Biochemist: The target is a DUF1508 domain-containing protein from Alphaproteobacteria: MDPSHGKRRVLHSLESAERDRCVDIFMRPDGSFGFEAYRKDGEDGRGWYAIGGFEGVRYTSRLEAVAAARANVGWVDWDRHREELQNS

The starting binder is a nanobody, numbered sequentially along its chain: QVQLQESGGGLVQAGGSLRLSCAASGRTSSILAMGWFRQAPGKEREFVATILTFFDETYYTDSVKGRFTISRDNAKNTVYLQMNSLKPDDTAVYYCAAALNLLGTVSEESIYDYWGQGTQVTVSS

Computed backbone of the complex, before any changes:
């Protein structure tokens, strides 16, 4: 089965205060939702790479995925984004 | 450590209503979801309803949609299940549950870390 990694749609991308990490909330082609945490490693100078190991968990709604991301990703100011996340 | 205390169960005629309460105490700021499961005799425990604490977003199993409403009183760390239009098939022990980690969907029993003792709901014909 084709992995959904390259075909998923990122719905939200939230950065850490240091802007060296982000969390993506995404929807897969099959309609399920997920999230994953990424870090930008300044040592190798490349873009973002996954650090969380969360993308295998499937959620039935966007807000469920956001709640799960908030629970597991403590370095994002979730309250600052609350209204945006709730209304998107 | 979180403790959950259910109340409000009882005997009611079909078509009637009950309101269950679940009060949380202890480390309640860590709770990310609170909800209800039920277990009828001889059956597996099944998901009923859950509310998320960040958005107050609610989820229901299909058989209770439109009849049951879950709500939360943040100031009292209490979750309510308003059960209307009750049917004999709703007869079960109802358990309150709380999740501190959402590494799974809210309908999955395994994500809930703390459970109440259960309260009996009996719906007579």
């Amino acid at each position: 089965m084709d992995p959904s990694h390259g075909k998923r749609r990122v719905l939200h991308s939230l950065e850490s205060a240091e802007r060296d990490r982000c969390v993506d909330i995404f929807m897969r082609p099959d309609g399920s939702f997920g999230f994953e945490a990424y870090r930008k490693d300044g040592e190798d100078g490349r873009g973002w790479y996954a650090i969380g190991g969360f993308e295998g968990v499937r959620y039935t709604s966007r807000l469920e995925a956001v709640a799960a991301a908030r629970a597991n990703v403590g370095w994002v100011d979730w309250d600052r984004h609350r209204e945006e996340l709730q209304n998107s | 450590q979180v403790q959950l205390q259910e109340s409000g169960g009882g005997l009611v005629q079909a078509g009637g209503s009950l309101r269950l309460s679940c009060a949380a105490s202890g480390r309640t700021s860590s709770i990310l979801a609170m909800g209800w499961f039920r277990q009828a005799p001889g059956k597996e425990r099944e998901f009923v309803a859950t509310i998320l604490t960040f958005f107050d977003e609610t989820y229901y199993t299909d058989s209770v949609k439109g009849r049951f409403t879950i709500s939360r009183d943040n100031a009292k760390n209490t979750v309510y299940l308003q059960m209307n239009s009750l049917k004999p098939d709703d007869t079960a022990v109802y358990y309150c549950a709380a999740a501190l980690n959402l590494l799974g969907t809210v309908s999955e029993e395994s994500i809930y870390d703390y459970w109440g003792q259960g309260t009996q709901v009996t719906v007579s014909s």

Structural biologist: All the structures and binding effects discussed here are computed predictions, not laboratory measurements.

Biochemist: In the binder, Phe55→Tyr changes a CDR2 residue resting on target Leu63, Val66, Leu85 and Gln86, and Leu103→His changes a CDR3 residue against target Phe54. Do they raise predicted binding?

Structural biologist: They lower it, so the starting design remains the parent sequence. The mutant cannot be placed reliably on the target. Added polarity at either greasy contact could be responsible.

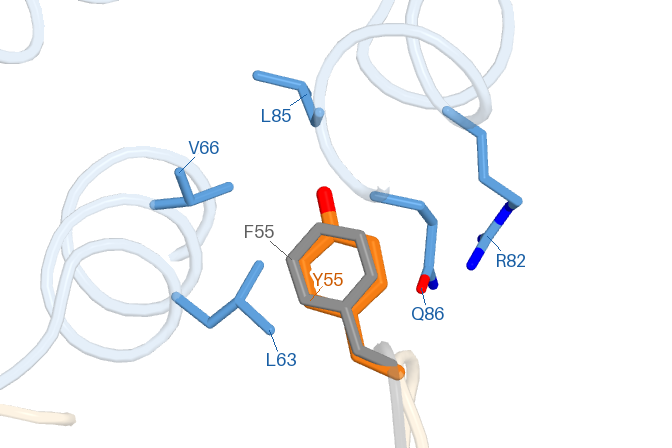
Binder Phe55→Tyr, old side chain gray and new orange, with target Leu63, Val66, Leu85 and Gln86 in blue. The close-ups each come from a single predicted structure, whose polar contacts are dashed; the description keeps to bonds found in a majority of the models.

Biochemist: In CDR3, Gly104 grazes target Val57, Tyr59 and Glu64, while Asp113 has no consistent contact. Gly104→Ser with Asp113→Asn would impair recognition. True?

Structural biologist: Not true; predicted recognition improves, and both enter the parent sequence. Ser104 brushes target Val57 and Tyr59, and Asn113 still lacks a steady partner, so the contacts don't explain the gain.

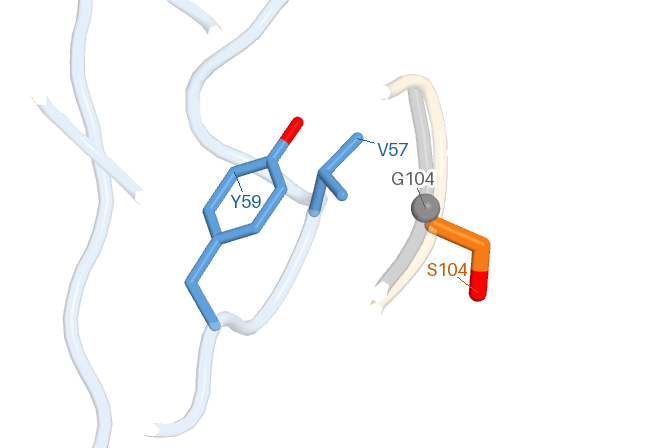
Binder Gly104→Ser beside target Val57 and Tyr59.

Biochemist: Leu32 in CDR1 touches target Ala71. Leu102 in CDR3 covers target Ala67 and Ala68, and its backbone hydrogen-bonds to target Tyr59. After Leu32→Lys and Leu102→Arg, does the binder attach better?

Structural biologist: No, it is predicted to attach far less well, with no dependable binding geometry. Long, charged side chains probably suit this alanine patch poorly.

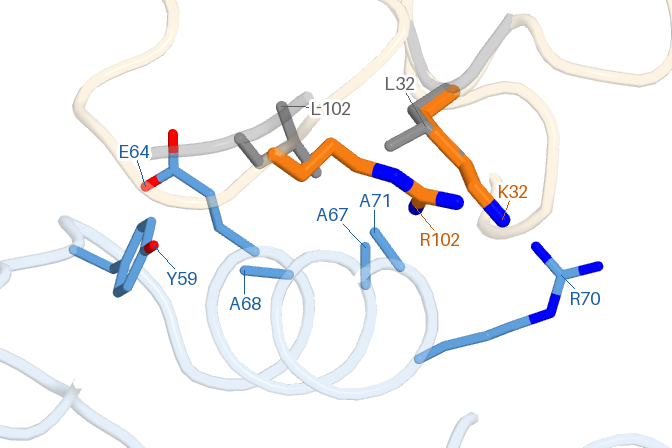
Binder Leu32→Lys and Leu102→Arg, overlaid on the earlier pose, with target Ala67, Ala68 and Ala71.

Biochemist: Binder Phe55 sits among target Leu63, Val66 and Leu85, with a backbone hydrogen bond to Gln86. Val106 in CDR3 meets target Glu64 through packing and a backbone hydrogen bond. Do Phe55→Asp and Val106→Ile undermine what the parent sequence does well?

Structural biologist: Yes, severely, in the prediction, and no convincing complex forms. I suspect the cost of putting a carboxylate among hydrophobic side chains, though Ile106 may contribute.

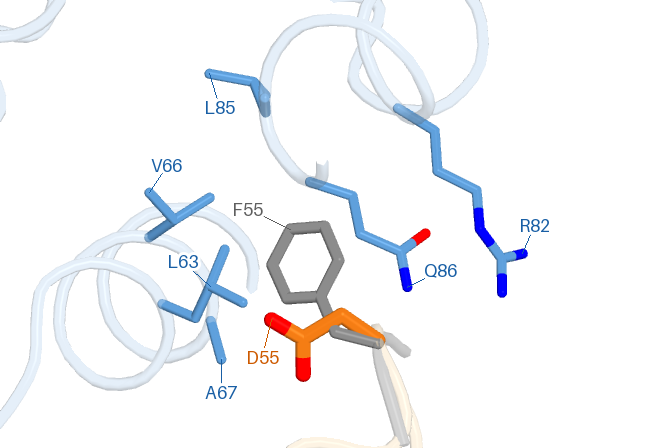
Binder Phe55→Asp, overlaid on the earlier pose, with target Leu63, Val66, Leu85 and Gln86.

Biochemist: Suppose Phe55→Gly and Val106→Leu were introduced at those same contacts. What would happen to binding?

Structural biologist: It is expected to weaken greatly, again without a reliable placement. Glycine removes the ring entirely, probably leaving the hydrophobic patch uncovered, but this mutant also alters position 106.

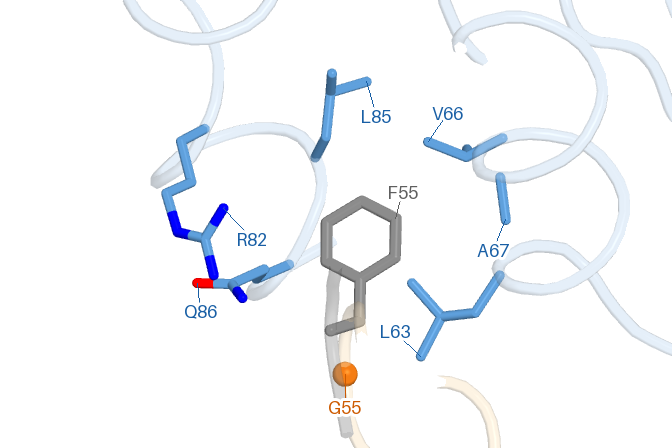
Binder Phe55→Gly with target Leu63, Val66, Leu85 and Gln86.

Biochemist: After Leu32→Asn alone, at the contact with target Ala71, does the binder bind more or less avidly?

Structural biologist: Far more avidly, the prediction says, and Asn32 joins the parent sequence. It keeps the Ala71 contact and adds a hydrogen bond to target Arg70, while binder Asn101 gains a backbone hydrogen bond to target Asn72. A small amide seems able to engage the arginine without crowding the helix.

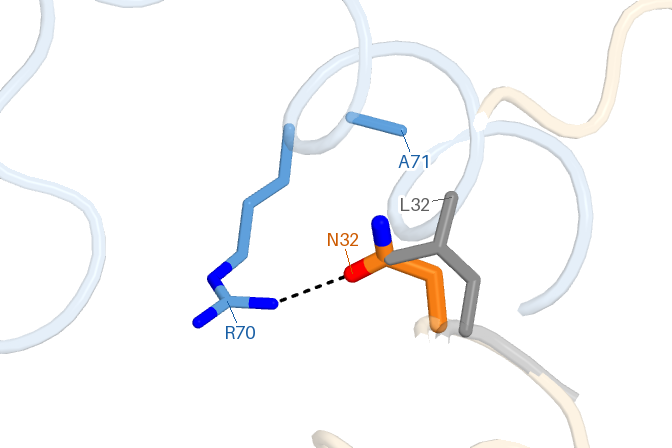
Binder Leu32→Asn with target Arg70 and Ala71.

Biochemist: The binder's own Tyr59, in CDR2, hydrogen-bonds to target Ser61, and binder Leu102 lies over target Ala67 and Ala68. Say whether Tyr59→Arg with Leu102→Pro raises binding.

Structural biologist: It doesn't; predicted binding falls sharply, and the mutant has no trustworthy orientation. Proline lacks an amide hydrogen and constrains the loop, so it may disrupt the backbone bond from position 102 to target Tyr59. The arginine's share is unknown.

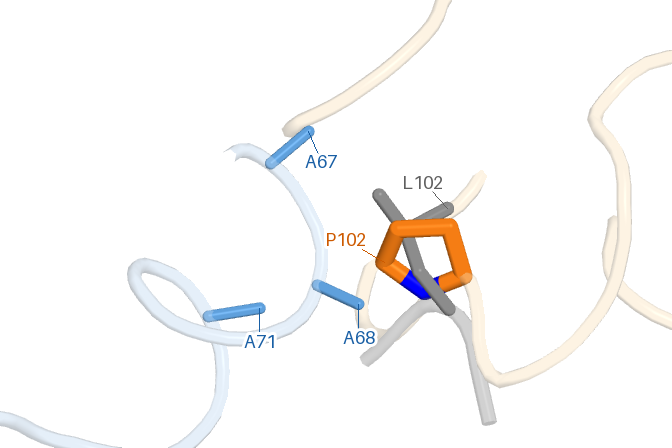
Binder Leu102→Pro with target Ala67, Ala68 and Ala71.

Biochemist: In CDR3, Leu100 just reaches target Ala71, and Ser104 skims target Val57 and Tyr59. Leu100→Tyr with Ser104→Phe would impair recognition. True?

Structural biologist: True, modelled recognition is impaired. Both rings make only glancing contact with the same partners, Phe104 also brushing target Glu64. The contacts offer no clear reason for the loss.

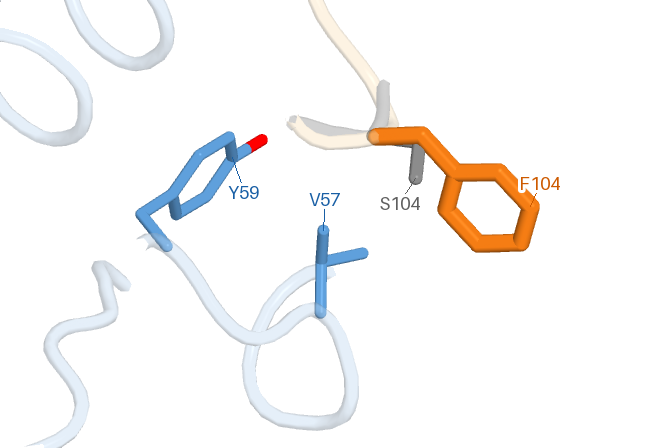
Binder Ser104→Phe with target Val57 and Tyr59.

Biochemist: Binder Leu102 covers the alanine pair, and Leu103 leans on target Phe54. Does the binder attach better after Leu102→Phe and Leu103→Arg?

Structural biologist: No, less well, as modelled. Both positions keep their contacts, and Phe102 adds packing against target Tyr59, but binder Asn101 loses its backbone bond to target Asn72. The larger residues may shift the loop.

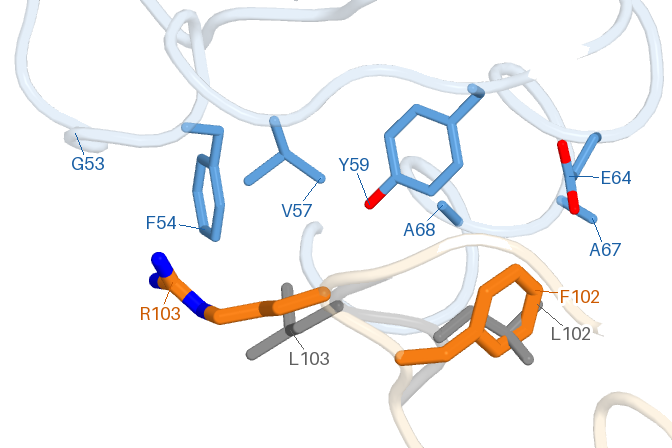
Binder Leu102→Phe and Leu103→Arg with target Phe54, Tyr59, Ala67 and Ala68.

Biochemist: Binder Asn32 engages target Arg70 and Ala71, and binder Leu100 grazes that alanine. Do Asn32→Gln and Leu100→Val undermine the parent sequence?

Structural biologist: Yes, computed binding drops. Gln32 retains the hydrogen bond and packing, and Val100 still grazes Ala71, so the contacts leave this unexplained. Perhaps the longer amide fits less comfortably.

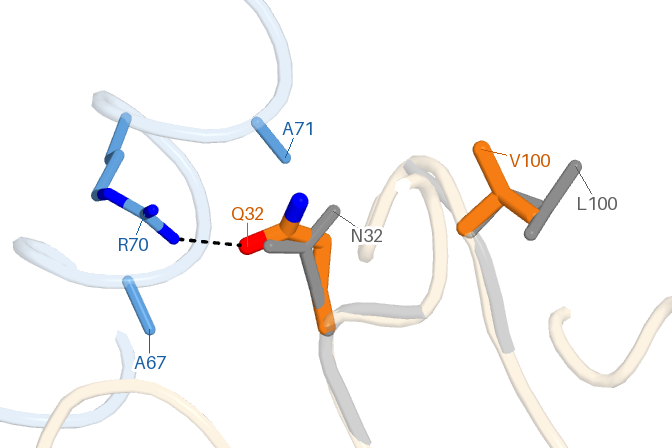
Binder Asn32→Gln and Leu100→Val with target Ala67, Arg70 and Ala71.

Biochemist: Suppose Glu57→Asp shortened a CDR2 residue lying against target Leu63, and Leu102→Arg replaced the leucine over the alanine pair. What would happen?

Structural biologist: Binding is predicted to weaken greatly, with no credible docking arrangement. Both mutants carrying Arg102 fare this way, which suggests that charge is unwelcome there, although neither isolates it.

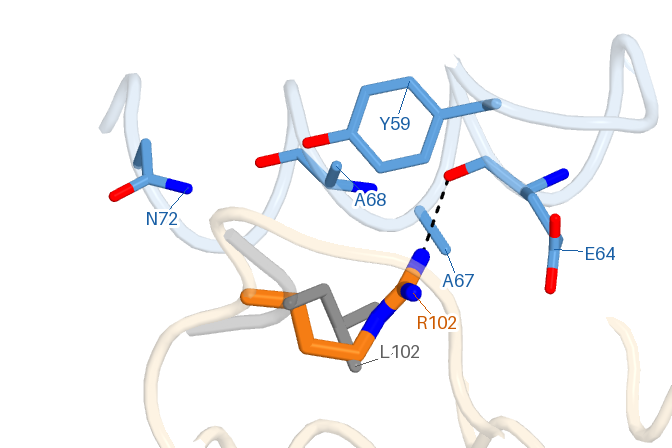
Binder Leu102→Arg with target Tyr59, Glu64, Ala67 and Ala68.

Biochemist: Binder Tyr59 bonds to target Ser61, and binder Leu103 touches target Phe54. After Tyr59→Thr and Leu103→Arg, is binding more or less avid?

Structural biologist: Apparently neither; predicted binding is about level, and the parent sequence stays. Thr59 has no lasting contact, while Arg103 still lies against target Phe54. The Ser61 bond seems dispensable, unless the substitutions offset each other. This also casts suspicion on Phe102 in its earlier pairing with Arg103.

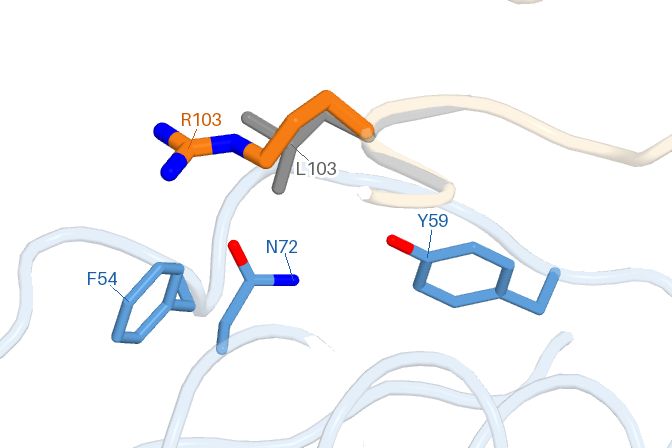
Binder Leu103→Arg with target Phe54, Tyr59 and Asn72.

Biochemist: The binder's Phe54, in CDR2, nestles against target Arg70, Trp78, Asp79 and Arg82, with a backbone bond to Arg82. Binder Ser104 skims target Val57 and Tyr59. Say whether Phe54→Tyr with Ser104→Gly raises binding.

Structural biologist: It does in the prediction, and both are carried forward. Tyr54 hydrogen-bonds to target Asp79 and keeps the arginine contacts, though not Trp78. Binder Leu52 gains contact with target Leu63, and the restored Gly104 remains peripheral. A hydroxyl meeting a carboxylate is a plausible explanation, but the two substitutions cannot be separated.

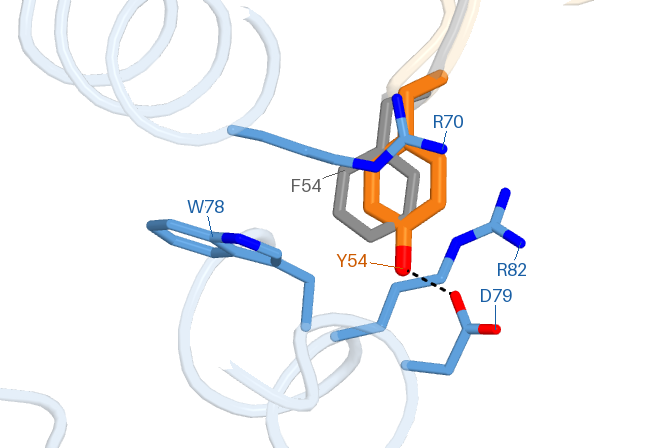
Binder Phe54→Tyr with target Arg70, Trp78, Asp79 and Arg82.

Biochemist: Binder Phe55 now contacts target Leu63, Val66, Ala67, Leu85 and Gln86. Phe55→Leu would impair recognition. True?

Structural biologist: True, predicted recognition suffers. Leu55 picks up target Arg82 but loses Val66 and Ala67. Binder Tyr54 gains contacts with target Val66 and Trp78 while giving up its Asp79 bond. Hydrophobicity alone seems insufficient; the phenyl ring probably fills this site better.

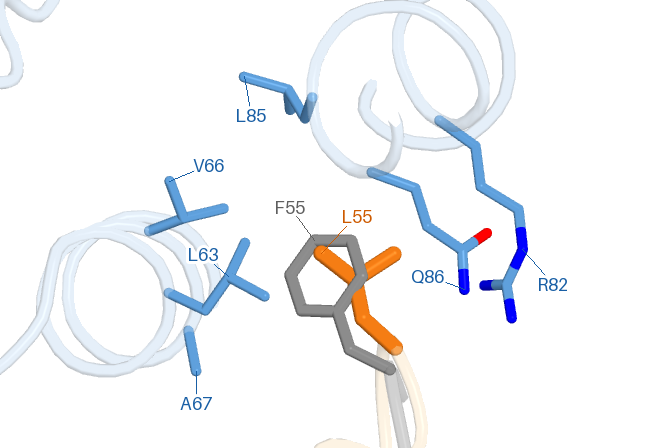
Binder Phe55→Leu with target Leu63, Val66, Ala67, Arg82 and Leu85.

Biochemist: Binder Asn32 bonds to target Arg70, and binder Glu57 rests on target Leu63. Does the binder attach better after Asn32→Tyr and Glu57→Ile?

Structural biologist: No, modelled attachment is far poorer. Ile57 still meets Leu63, but Tyr32 lies against target Arg70 and Ala71 without the hydrogen bond. Binder Leu52 loses its packing, and Tyr54 its bond to target Asp79. Bulk at position 32 may displace neighboring CDR2.

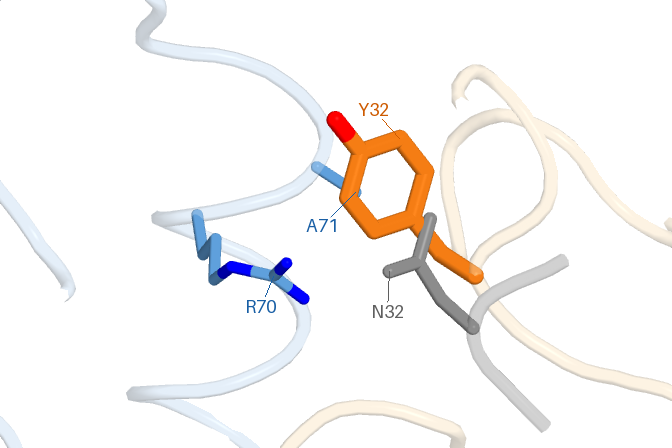
Binder Asn32→Tyr with target Arg70 and Ala71.

Biochemist: Asn32→Trp replaces that same Arg70 partner, and Tyr59→His changes the binder residue against target Ser61 and Glu64. Do they undermine the parent sequence?

Structural biologist: Yes, predicted binding falls steeply. Trp32 touches target Arg70 and Ala71 without hydrogen bonding, and His59 makes only faint contacts. Binder Glu57 gains a bond to target Ser61, but the same Leu52 and Tyr54 interactions disappear, again suggesting that a large ring at 32 disturbs the fit.

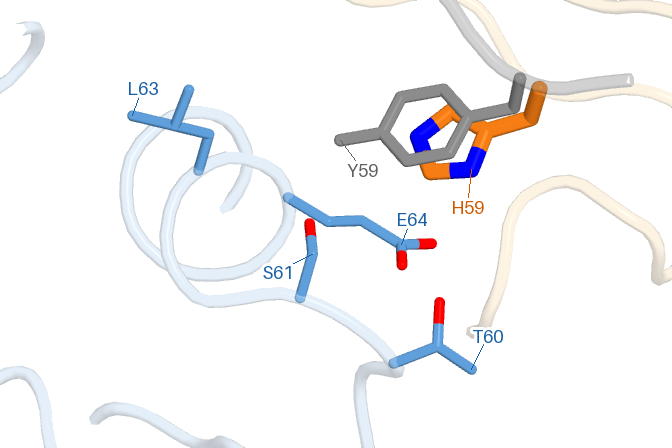
Binder Tyr59→His with target Thr60, Ser61 and Glu64.

Biochemist: Leu52 in CDR2 sits against target Leu63 and Ala67, and binder Leu103 against target Phe54 and Asn72. Suppose Leu52→Trp and Leu103→Asp were introduced. What would happen?

Structural biologist: Binding is expected to be much weaker, and no well-defined complex emerges. Tryptophan may be too large to lie against the helix, aspartate may be poorly suited to an aromatic neighbor, or both.

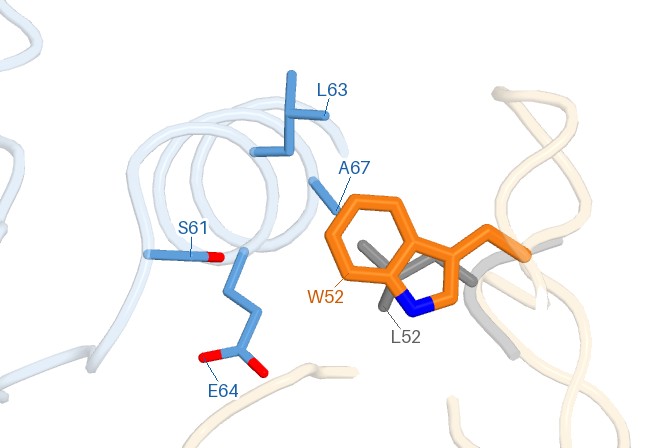
Binder Leu52→Trp with target Leu63, Glu64 and Ala67.

Biochemist: Leu103→Phe alters that same contact with target Phe54 and Asn72, and Gly104→Met adds a side chain near target Val57 and Tyr59. Does this mutant bind more or less avidly?

Structural biologist: Less avidly, by prediction. Phe103 loses the leucine's partners, both new residues merely brush target Val57 and Tyr59, and binder Leu52 leaves target Leu63. Binder Tyr59 gains a bond to the backbone of target Glu64, but the added bulk apparently finds nowhere to settle.

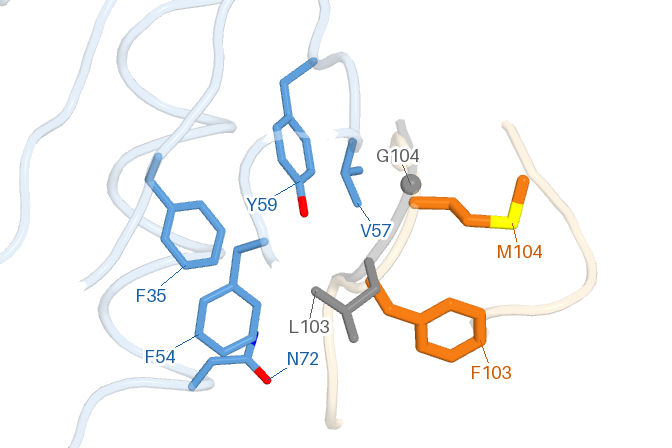
Binder Leu103→Phe and Gly104→Met with target Phe54, Val57, Tyr59 and Asn72.

Biochemist: Say whether Leu103→Gln alone, again beside target Phe54 and Asn72, raises binding.

Structural biologist: It doesn't; computed binding is about flat, and leucine stays. Gln103 only lightly touches target Val57, Tyr59 and Asn72, so the leucine's packing probably contributes little.

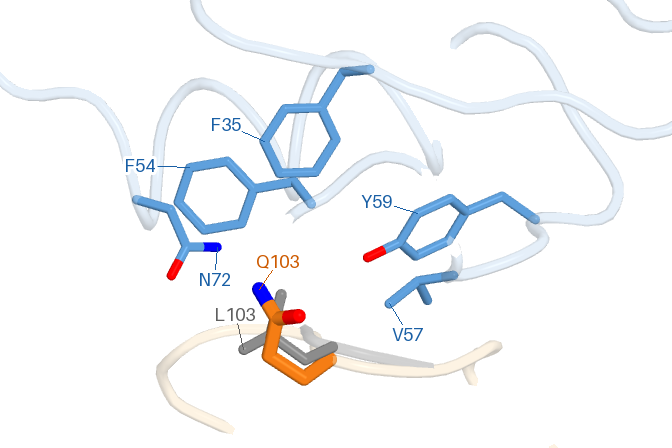
Binder Leu103→Gln with target Phe54, Val57, Tyr59 and Asn72.

Biochemist: Which design comes out best overall?

Structural biologist: The one carrying Leu32→Asn, Phe54→Tyr and Asp113→Asn, with position 104 back at glycine. It is predicted to bind far better than the start, with a confidently modelled interface: QVQLQESGGGLVQAGGSLRLSCAASGRTSSINAMGWFRQAPGKEREFVATILTYFDETYYTDSVKGRFTISRDNAKNTVYLQMNSLKPDDTAVYYCAAALNLLGTVSEESIYNYWGQGTQVTVSS

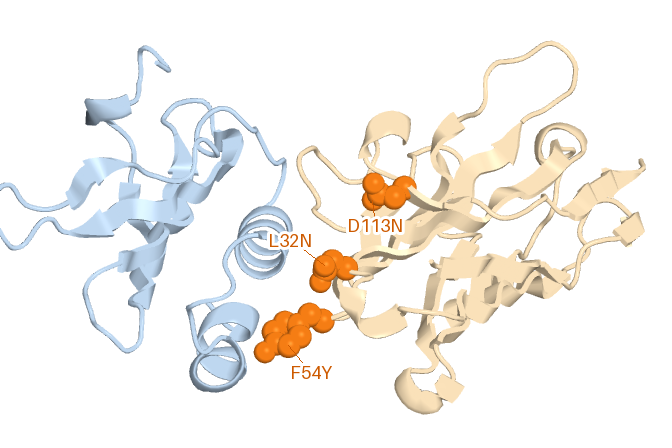
The final complex, with the target pale blue, the binder pale orange and side chains that differ from the start as orange spheres.

Biochemist: What does this target want from a binder?

Structural biologist: The predictions favor hydrophobic cover for the target helix spanning Leu63 to Asn72. Binder Phe55 lies over Leu63, Val66 and nearby Leu85, binder Leu52 over Leu63 and Ala67, and binder Leu102 over Ala67 and Ala68.

Around that core they favor well-placed hydrogen bonds. The clearest gain is the short amide of binder Asn32 facing target Arg70, while binder Tyr54 reaching target Asp79 is plausibly helpful. CDR3 also holds target Asn72 through Asn101, target Tyr59 through the Leu102 backbone, and target Glu64 through Thr105 and Val106.

Binder position 103 tolerates some polar replacements, and 59 may tolerate threonine. The predictions disfavor replacing Phe55, even with leucine. On the less certain evidence of paired substitutions, they also disfavor long or aromatic side chains at 32, arginine, proline or phenylalanine at 102, and extra bulk at 52 or 104.